# A nanobody against N(4)-acetylcytidine amidohydrolase

Our target was this gammaproteobacterial N(4)-acetylcytidine amidohydrolase: MSAPSKITFFEFLTPLIKAGKKTITIRDASEAHYVPSSTVSVYTLETNEKVCNIRILSVEPLAFSDINQHHAEQESMDLERLKTLIREIYPNIDSLFEIRYELIN

Our starting binder was this nanobody: QLQLVESGGGLVQAGGSLRLSCTASGSRLILGWFRQGPGKEREFVAYILQSDGFEYYADSVKGRFTISRDNAKNTLYLQMNSLKSEDTAVYYCAAWAGTSILRGVWGKGTRVTVSS

Computed backbone of the complex, before any changes:
Amino acid sequence: MSAPSKITFFEFLTPLIKAGKKTITIRDASEAHYVPSSTVSVYTLETNEKVCNIRILSVEPLAFSDINQHHAEQESMDLERLKTLIREIYPNIDSLFEIRYELIN
Amino acid sequence: QLQLVESGGGLVQAGGSLRLSCTASGSRLILGWFRQGPGKEREFVAYILQSDGFEYYADSVKGRFTISRDNAKNTLYLQMNSLKSEDTAVYYCAAWAGTSILRGVWGKGTRVTVSS
Repeated sequence: MSAPSKITFFEFLTPLIKAGKKTITIRDASEAHYVPSSTVSVYTLETNEKVCNIRILSVEPLAFSDINQHHAEQESMDLERLKTLIREIYPNIDSLFEIRYELIN
Repeated sequence: QLQLVESGGGLVQAGGSLRLSCTASGSRLILGWFRQGPGKEREFVAYILQSDGFEYYADSVKGRFTISRDNAKNTLYLQMNSLKSEDTAVYYCAAWAGTSILRGVWGKGTRVTVSS
């Protein structure tokens, strides 16, 4: 399997990425095959416009029940709101992945 | 098992209004509207997140189109006001999970034609 070179976010999250404030994304297994140390181009879901480049730092399993206040701070939202959003984006998925990354200039 | 059925398209004069409907039986997926104009690629028009009521609108339709959802009827709506000739397209209802619409479920579309 080849390492993916693109990653898609909802557009409303991309200002946080460009500001360097959001450095974690939570994904299900189908969207978690990223390779640490690789460079990945960020695109908007809605317009397929390139936003920036990131470097993947780690990909680790994350149970839904282990989503915590640090993850919520990364999304600039309350923990309960984050959990509700994750349930909408990934319905009925408890075995998630935490992908850490850094913005590349 | 998921079926998306659009209705409400038709011919309308510029400046007019139409309301599109989409029944989305059997799903709790994210719902939205797309369109494909003549000679163009399919593009997002609007979507709504149930979790917090967030609504996305393409820049070209902001202030003119309103998305809404009736969860009791499993129906998604698109109210289109102040229609322009550039709004002429086939409009699609879609349902998806995650951050990729490529594996989403799509309706067959409903044609909207805006005449001058």

Let's begin with the site. The target offered a hydrophobic patch around F10, F12, L85 and I89, with charged residues such as R27, E46, R81 and E88 nearby. Numbering is sequential along each chain, rather than by an antibody scheme. Every structure and outcome here came from computational prediction of the interface, and nothing was measured.

## L49F + A97Y + T99E

L49F + A97Y + T99E was expected to improve binding. The larger F49 kept target F12 and exchanged E88 for F10 and L85, while Y97, like the alanine, rested on target P91. E99 replaced threonine's hydrogen bond to target R27 with a salt bridge and gave up its bonds to target E31. Both packing and charge pairing may have helped. This became the working design.

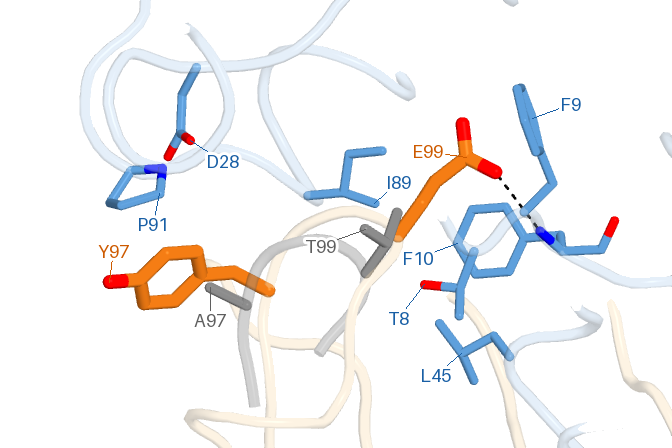
T99E and A97Y near target F10 and P91, with old side chains gray, new ones orange and target residues blue. In every panel, a dashed line is a polar contact in that particular model; a bond that most other predictions lack is treated as absent in the text.

## Q50N + Y56R + I101F

Q50N + Y56R + I101F seemed to hurt predicted binding badly. Y56 had hydrogen-bonded to target E11 and lain against E11, F12 and E46; arginine made only a salt bridge to E11. N50 and F101 preserved the old contacts, so the lost aromatic packing was a plausible cause.

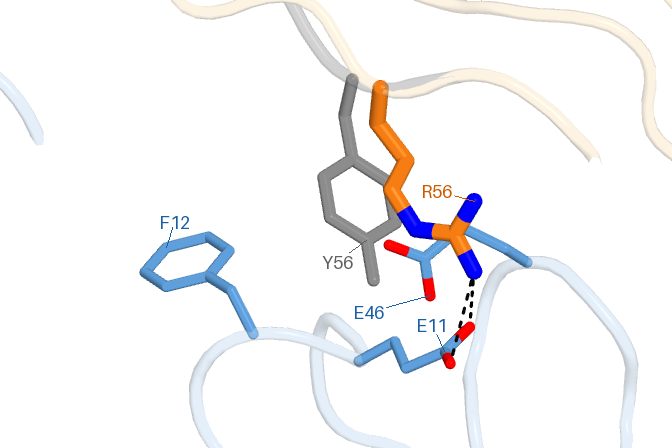
Y56R beside target E11, F12 and E46.

## F49L + S51D + F54Y + G98R

Consider F49L + S51D + F54Y + G98R. Predicted affinity fell far below the working design's, and the binder shifted. G98 had bonded backbone to backbone with target I89, whereas arginine reached toward target E75. D51 left target E88 for R81, L49 retained only target F12, and Y54 lost its hold there. The new salt bridges apparently could not compensate.

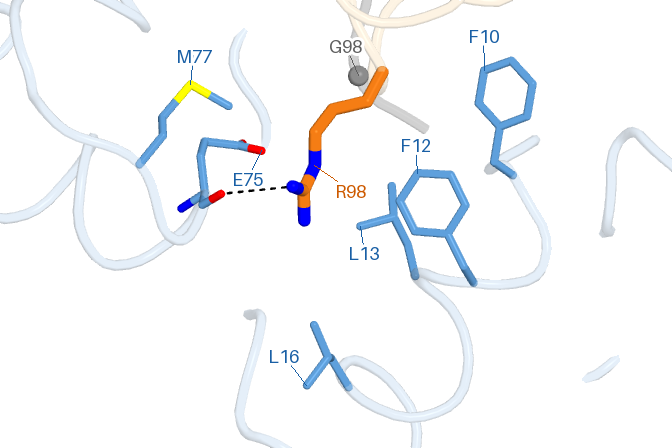
G98R near target F12, L13 and E75, with the old binder laid onto the new pose.

## L29H + F49R + F54E

The L29H + F49R + F54E variant was modelled as a much weaker binder, with no reliable placement on the target. L29 had lacked a steady partner, but both phenylalanines had touched target F12. Charges probably suited that hydrophobic surface poorly.

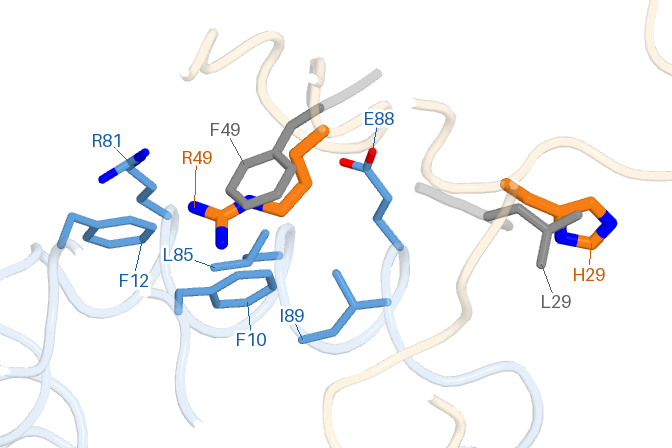
F49R and L29H laid onto the earlier pose, near target F10, F12 and I89.

## Y47F + S51L + G98I + E99Q

Y47F + S51L + G98I + E99Q was expected to weaken binding greatly. No trustworthy arrangement emerged, so we can reason only from the old contacts. The substitutions removed the hydroxyls that had bonded to target E46 and E88, neutralized the partner of target R27, and added bulk beside target I89.

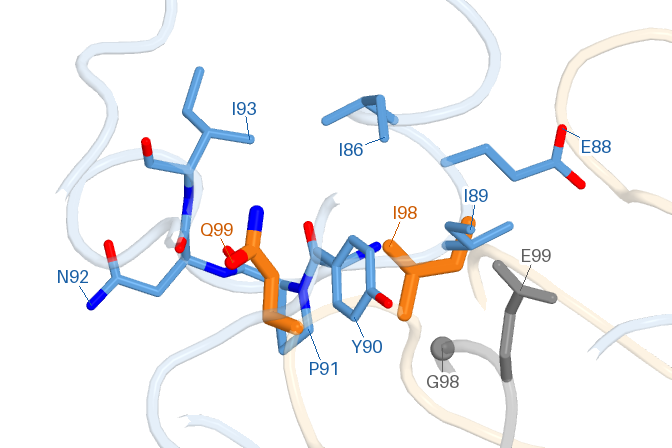
E99Q and G98I laid onto the earlier pose, near target I89 and Y90.

## D52S + Y97N + E99P

A quick look at D52S + Y97N + E99P: predicted binding suffered heavily. S52 lost the salt bridge to target R81, and N97 left target P91, only grazing I89. P99 still touched target F10 and R27, but had no carboxylate to bond with them. Losing both acidic anchors probably mattered.

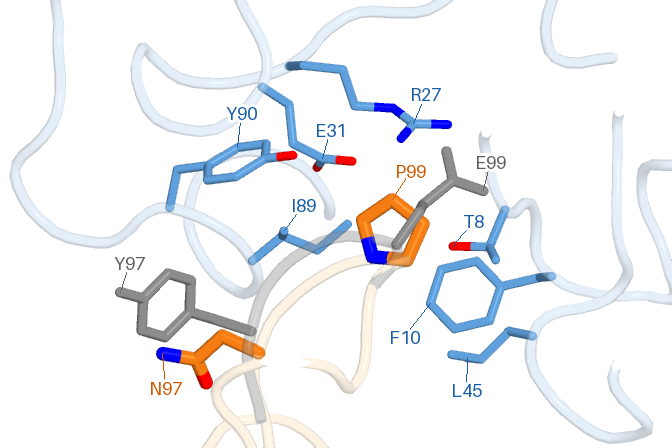
E99P and Y97N near target F10, R27 and I89.

## Q50K + D52T + Y97F

Now take Q50K + D52T + Y97F. Predicted affinity stayed about level, and the working design was kept. K50 lost the backbone hydrogen bond to target E88, but T52 made one, abandoning target R81. F97 lay on target P91 as tyrosine had. Gains and losses may have cancelled.

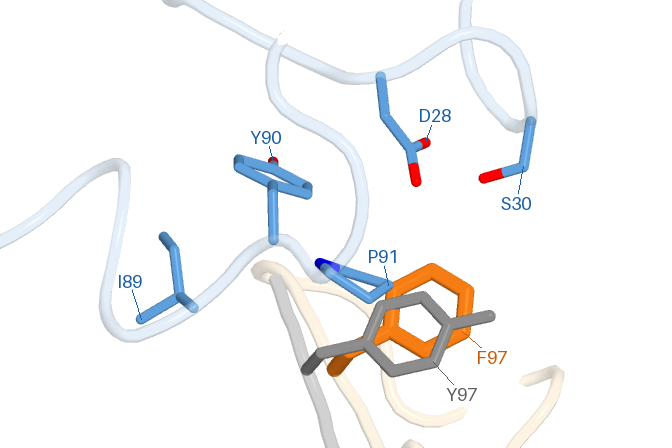
Y97F near target D28, Y90 and P91.

## Q50K + E99D + I101L + L102D

Built from the working design, Q50K + E99D + I101L + L102D was the weaker binder in prediction. The shorter D99 kept the salt bridge to target R27, but lost the bond to target F10's backbone and sat near target E31, where like charges may have repelled. K50 and L101 retained the old partners, and position 102 still had no steady one.

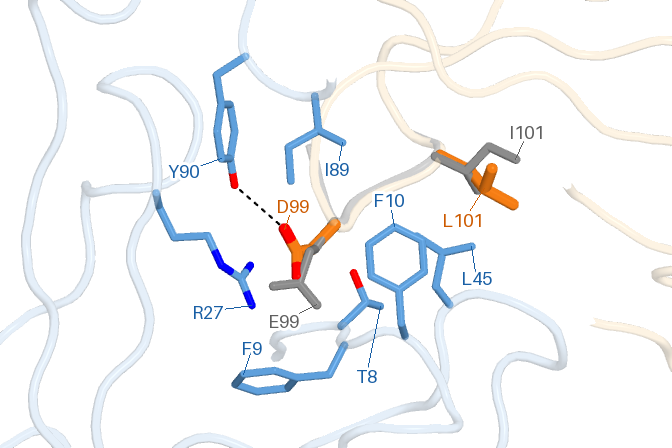
E99D and I101L near target F10, R27 and L45.

## Y47T + F49Y + D52L + Y97I

Y47T + F49Y + D52L + Y97I was expected to weaken binding sharply. T47 lost tyrosine's packing on target F10 and hydrogen bond to E46, and I97 lost target P91. Y49 bonded to target E46 but left L85, while L52 traded its salt bridge for hydrophobic contacts. Those gains apparently did not repay the missing rings.

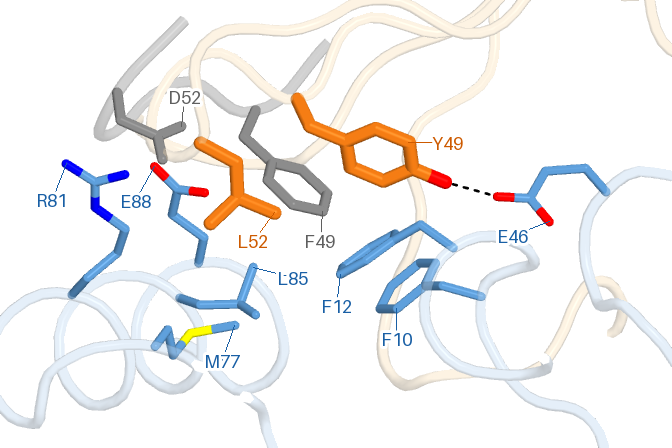
F49Y and D52L among target F12, E46, R81 and L85.

## Y97F + E99D + S100K

Y97F + E99D + S100K seemed very damaging to computed binding, and the binder's position was uncertain. S100 had brushed target T8, E31 and L45. Lysine might have crowded that spot while D99 shortened the reach toward target F10, but no dependable contacts confirmed this.

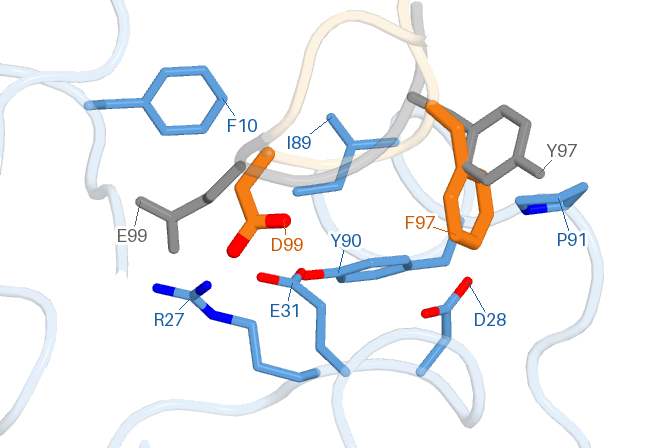
E99D and Y97F laid onto the earlier pose, near target R27, E31 and P91.

## I30V + F49Y + E99D + S100R

Consider I30V + F49Y + E99D + S100R. Predicted affinity dropped steeply, with no convincing complex. I30 and F49 had both leaned on target F10, so trimming one and making the other more polar may have disturbed that packing. Again, a shorter acid at 99 came with a long base at 100.

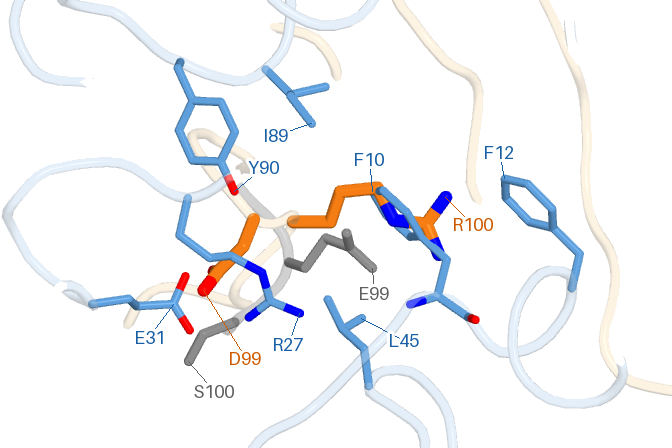
E99D and S100R laid onto the earlier pose, near target R27, E31 and L45.

## Y47N + Y97L + G98I

The Y47N + Y97L + G98I variant was computed to bind far more weakly and could not be placed with confidence. It removed rings that had covered target F10, E46 and P91. Branched isoleucine may also have obstructed the close backbone approach to target I89 that glycine allowed.

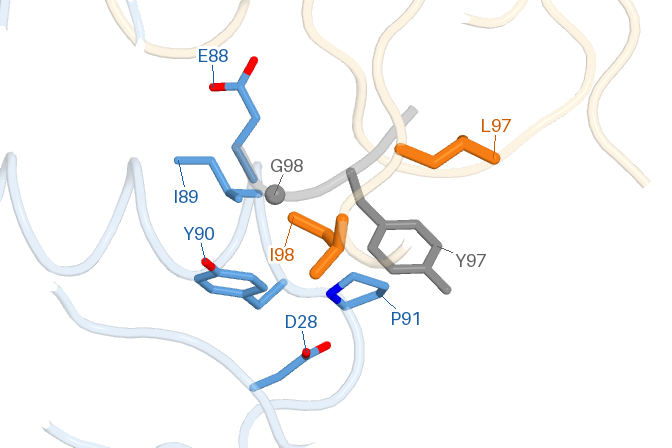
G98I and Y97L near target I89, Y90 and P91.

## L29S + Q50K + D52T + I101L

L29S + Q50K + D52T + I101L was expected to improve binding. Where L29 had no steady contact, serine hydrogen-bonded to the backbone of target E88 and I89. T52 exchanged the salt bridge to target R81 for backbone and side-chain bonds to E88. K50 and L101 kept the old contacts, and Y97 moved from target P91 to Y90, bonding to D28.

Small hydroxyl side chains seemed to suit this end of the target helix, though no substitution was tested alone. This became the working design.

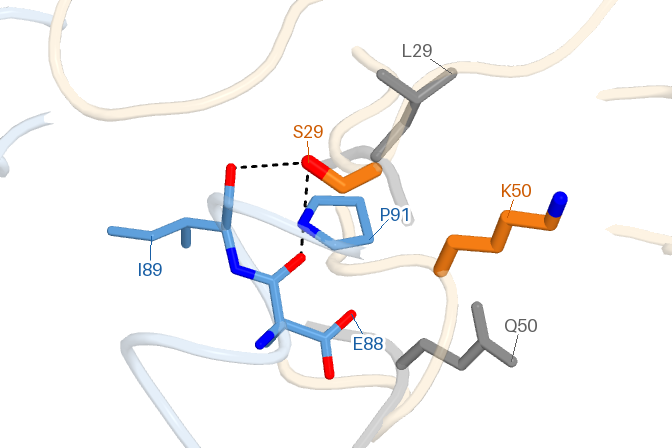
L29S and Q50K near target E88, I89 and P91.

## E55T + Y97F + R103Y

A quick look at E55T + Y97F + R103Y: predicted binding was much worse. Without its hydroxyl, residue 97 lost target D28 and returned to P91. Y103 lost arginine's hydrogen bond to target S30, and position 55 remained unengaged. Y97F had appeared in a neutral design earlier, but now there was a hydrogen bond to lose, which may partly explain the difference.

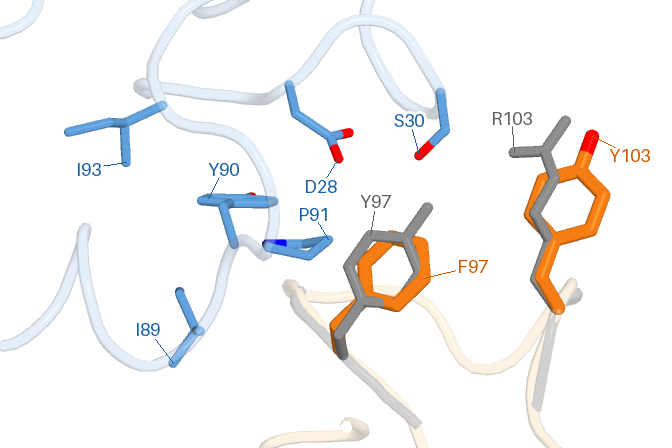
Y97F and R103Y near target D28, S30 and P91.

## S29T + I30D + W96F + S100R

Take S29T + I30D + W96F + S100R. Modelled affinity was greatly lowered, and the binding geometry was unresolved. I30 had nestled against target F10 and I89, probably poor company for an acid. S29's hydrogen bonds and W96's packing on target L45 may also have suffered.

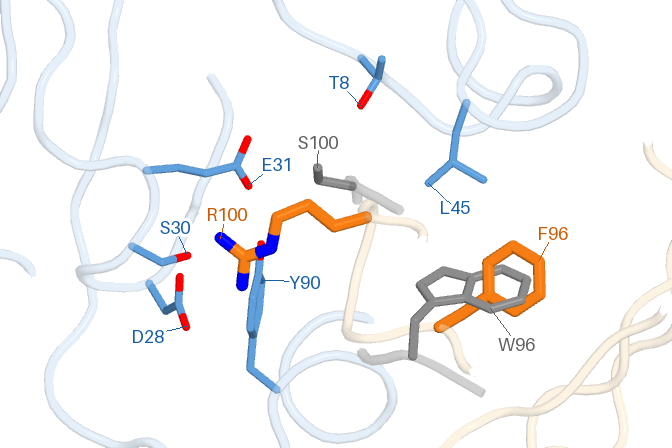
S100R and W96F laid onto the earlier pose, near target T8, E31 and L45.

## F49Y + K50P + G98M

The F49Y + K50P + G98M variant was by far the weaker binder in prediction, with no credible placement. K50 and G98 had used their backbones to bond with target E88 and I89. Proline, which lacks an amide hydrogen, and bulky methionine could have disrupted those bonds, while Y49 brought a hydroxyl to a largely hydrophobic patch.

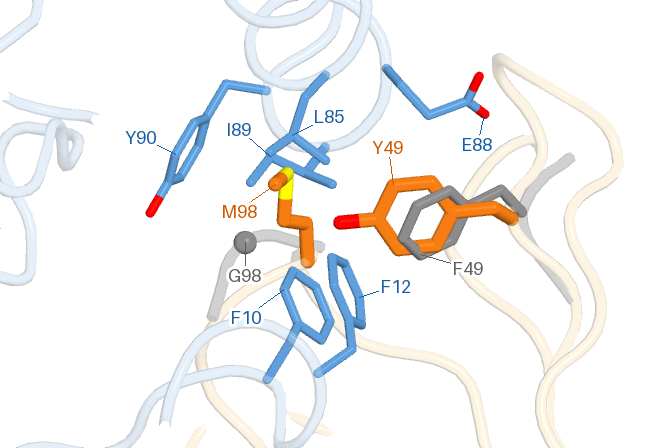
G98M and F49Y laid onto the earlier pose, near target F10, L85 and I89.

## K50D + Y97F + G98S

K50D + Y97F + G98S was expected to weaken binding severely, and its contacts could not be trusted. D50 could have repelled target E88, and F97 lacked the hydroxyl for target D28. Even serine may have been too large at 98.

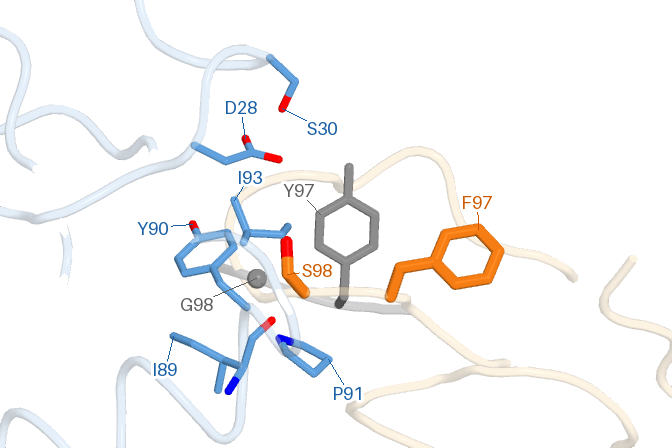
Y97F and G98S laid onto the earlier pose, near target D28, I89 and Y90.

## F54L + Y97W + G98S + S100K

F54L + Y97W + G98S + S100K seemed to hurt computed binding greatly, leaving the pose in doubt. It removed a ring from target F12 and rebuilt the loop that had bonded to target D28 and I89. Either change could have contributed.

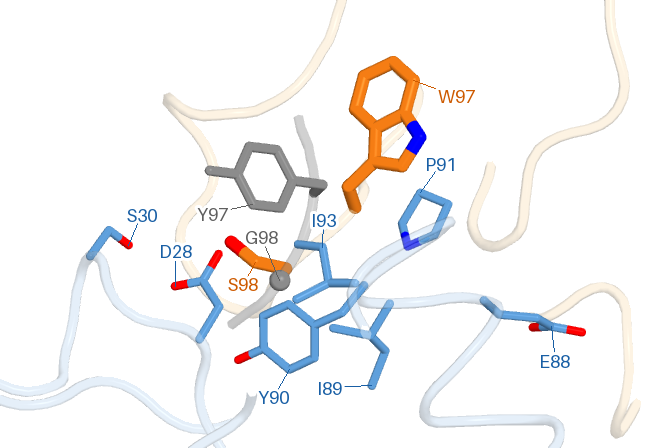
Y97W and G98S near target D28, I89 and Y90.

## S29K + Y47H + F54M

Consider S29K + Y47H + F54M. Predicted affinity was far lower than the working design's. H47 and M54 kept the old partners, but K29 lost serine's grip on the backbone of target E88 and I89. T52 also lost its backbone bond to target E88, and Y56 its bond to target E11, suggesting a wider loosening.

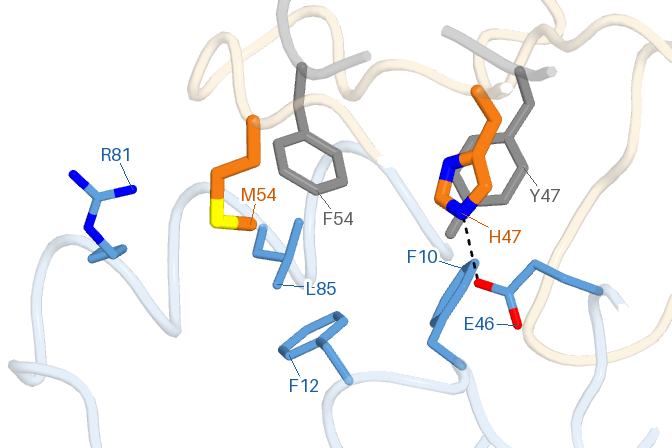
Y47H and F54M near target F10, F12 and E46.

## The final design and what this target wants

The best design carried L29S + L49F + Q50K + D52T + A97Y + T99E + I101L. It was predicted to bind far better than the start, with a confidently modelled interface.

Here is its sequence: QLQLVESGGGLVQAGGSLRLSCTASGSRSILGWFRQGPGKEREFVAYIFKSTGFEYYADSVKGRFTISRDNAKNTLYLQMNSLKSEDTAVYYCAAWYGESLLRGVWGKGTRVTVSS

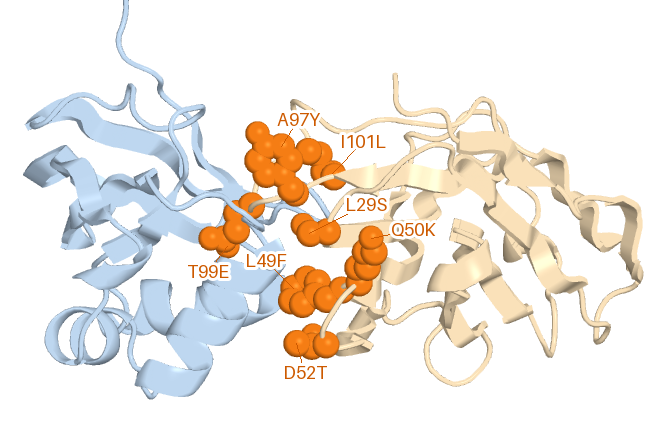
The final complex, with the target pale blue, the binder pale orange and substituted side chains as orange spheres.

So what should we take away? Substitutions always came in groups, so each lesson is an inference. The predictions favored hydrophobic and aromatic cover for target F10, F12, L85 and I89, supplied by binder I30, Y47, F49, F54 and Y56, with the tyrosines also bonding to target E46 and E11.

Around that core, they favored small hydroxyl residues at binder 29 and 52 facing target E88, tyrosine at 97 for target D28, and glycine at 98 against target I89. At binder 99 they favored glutamate, long enough to reach both target R27 and the backbone of F10. Binder 50 and 101 kept their partners with several different side chains.

They disfavored designs that put charge into the hydrophobic core, removed its rings, shortened or neutralized binder E99, placed a long base at 100, or gave position 98 a side chain.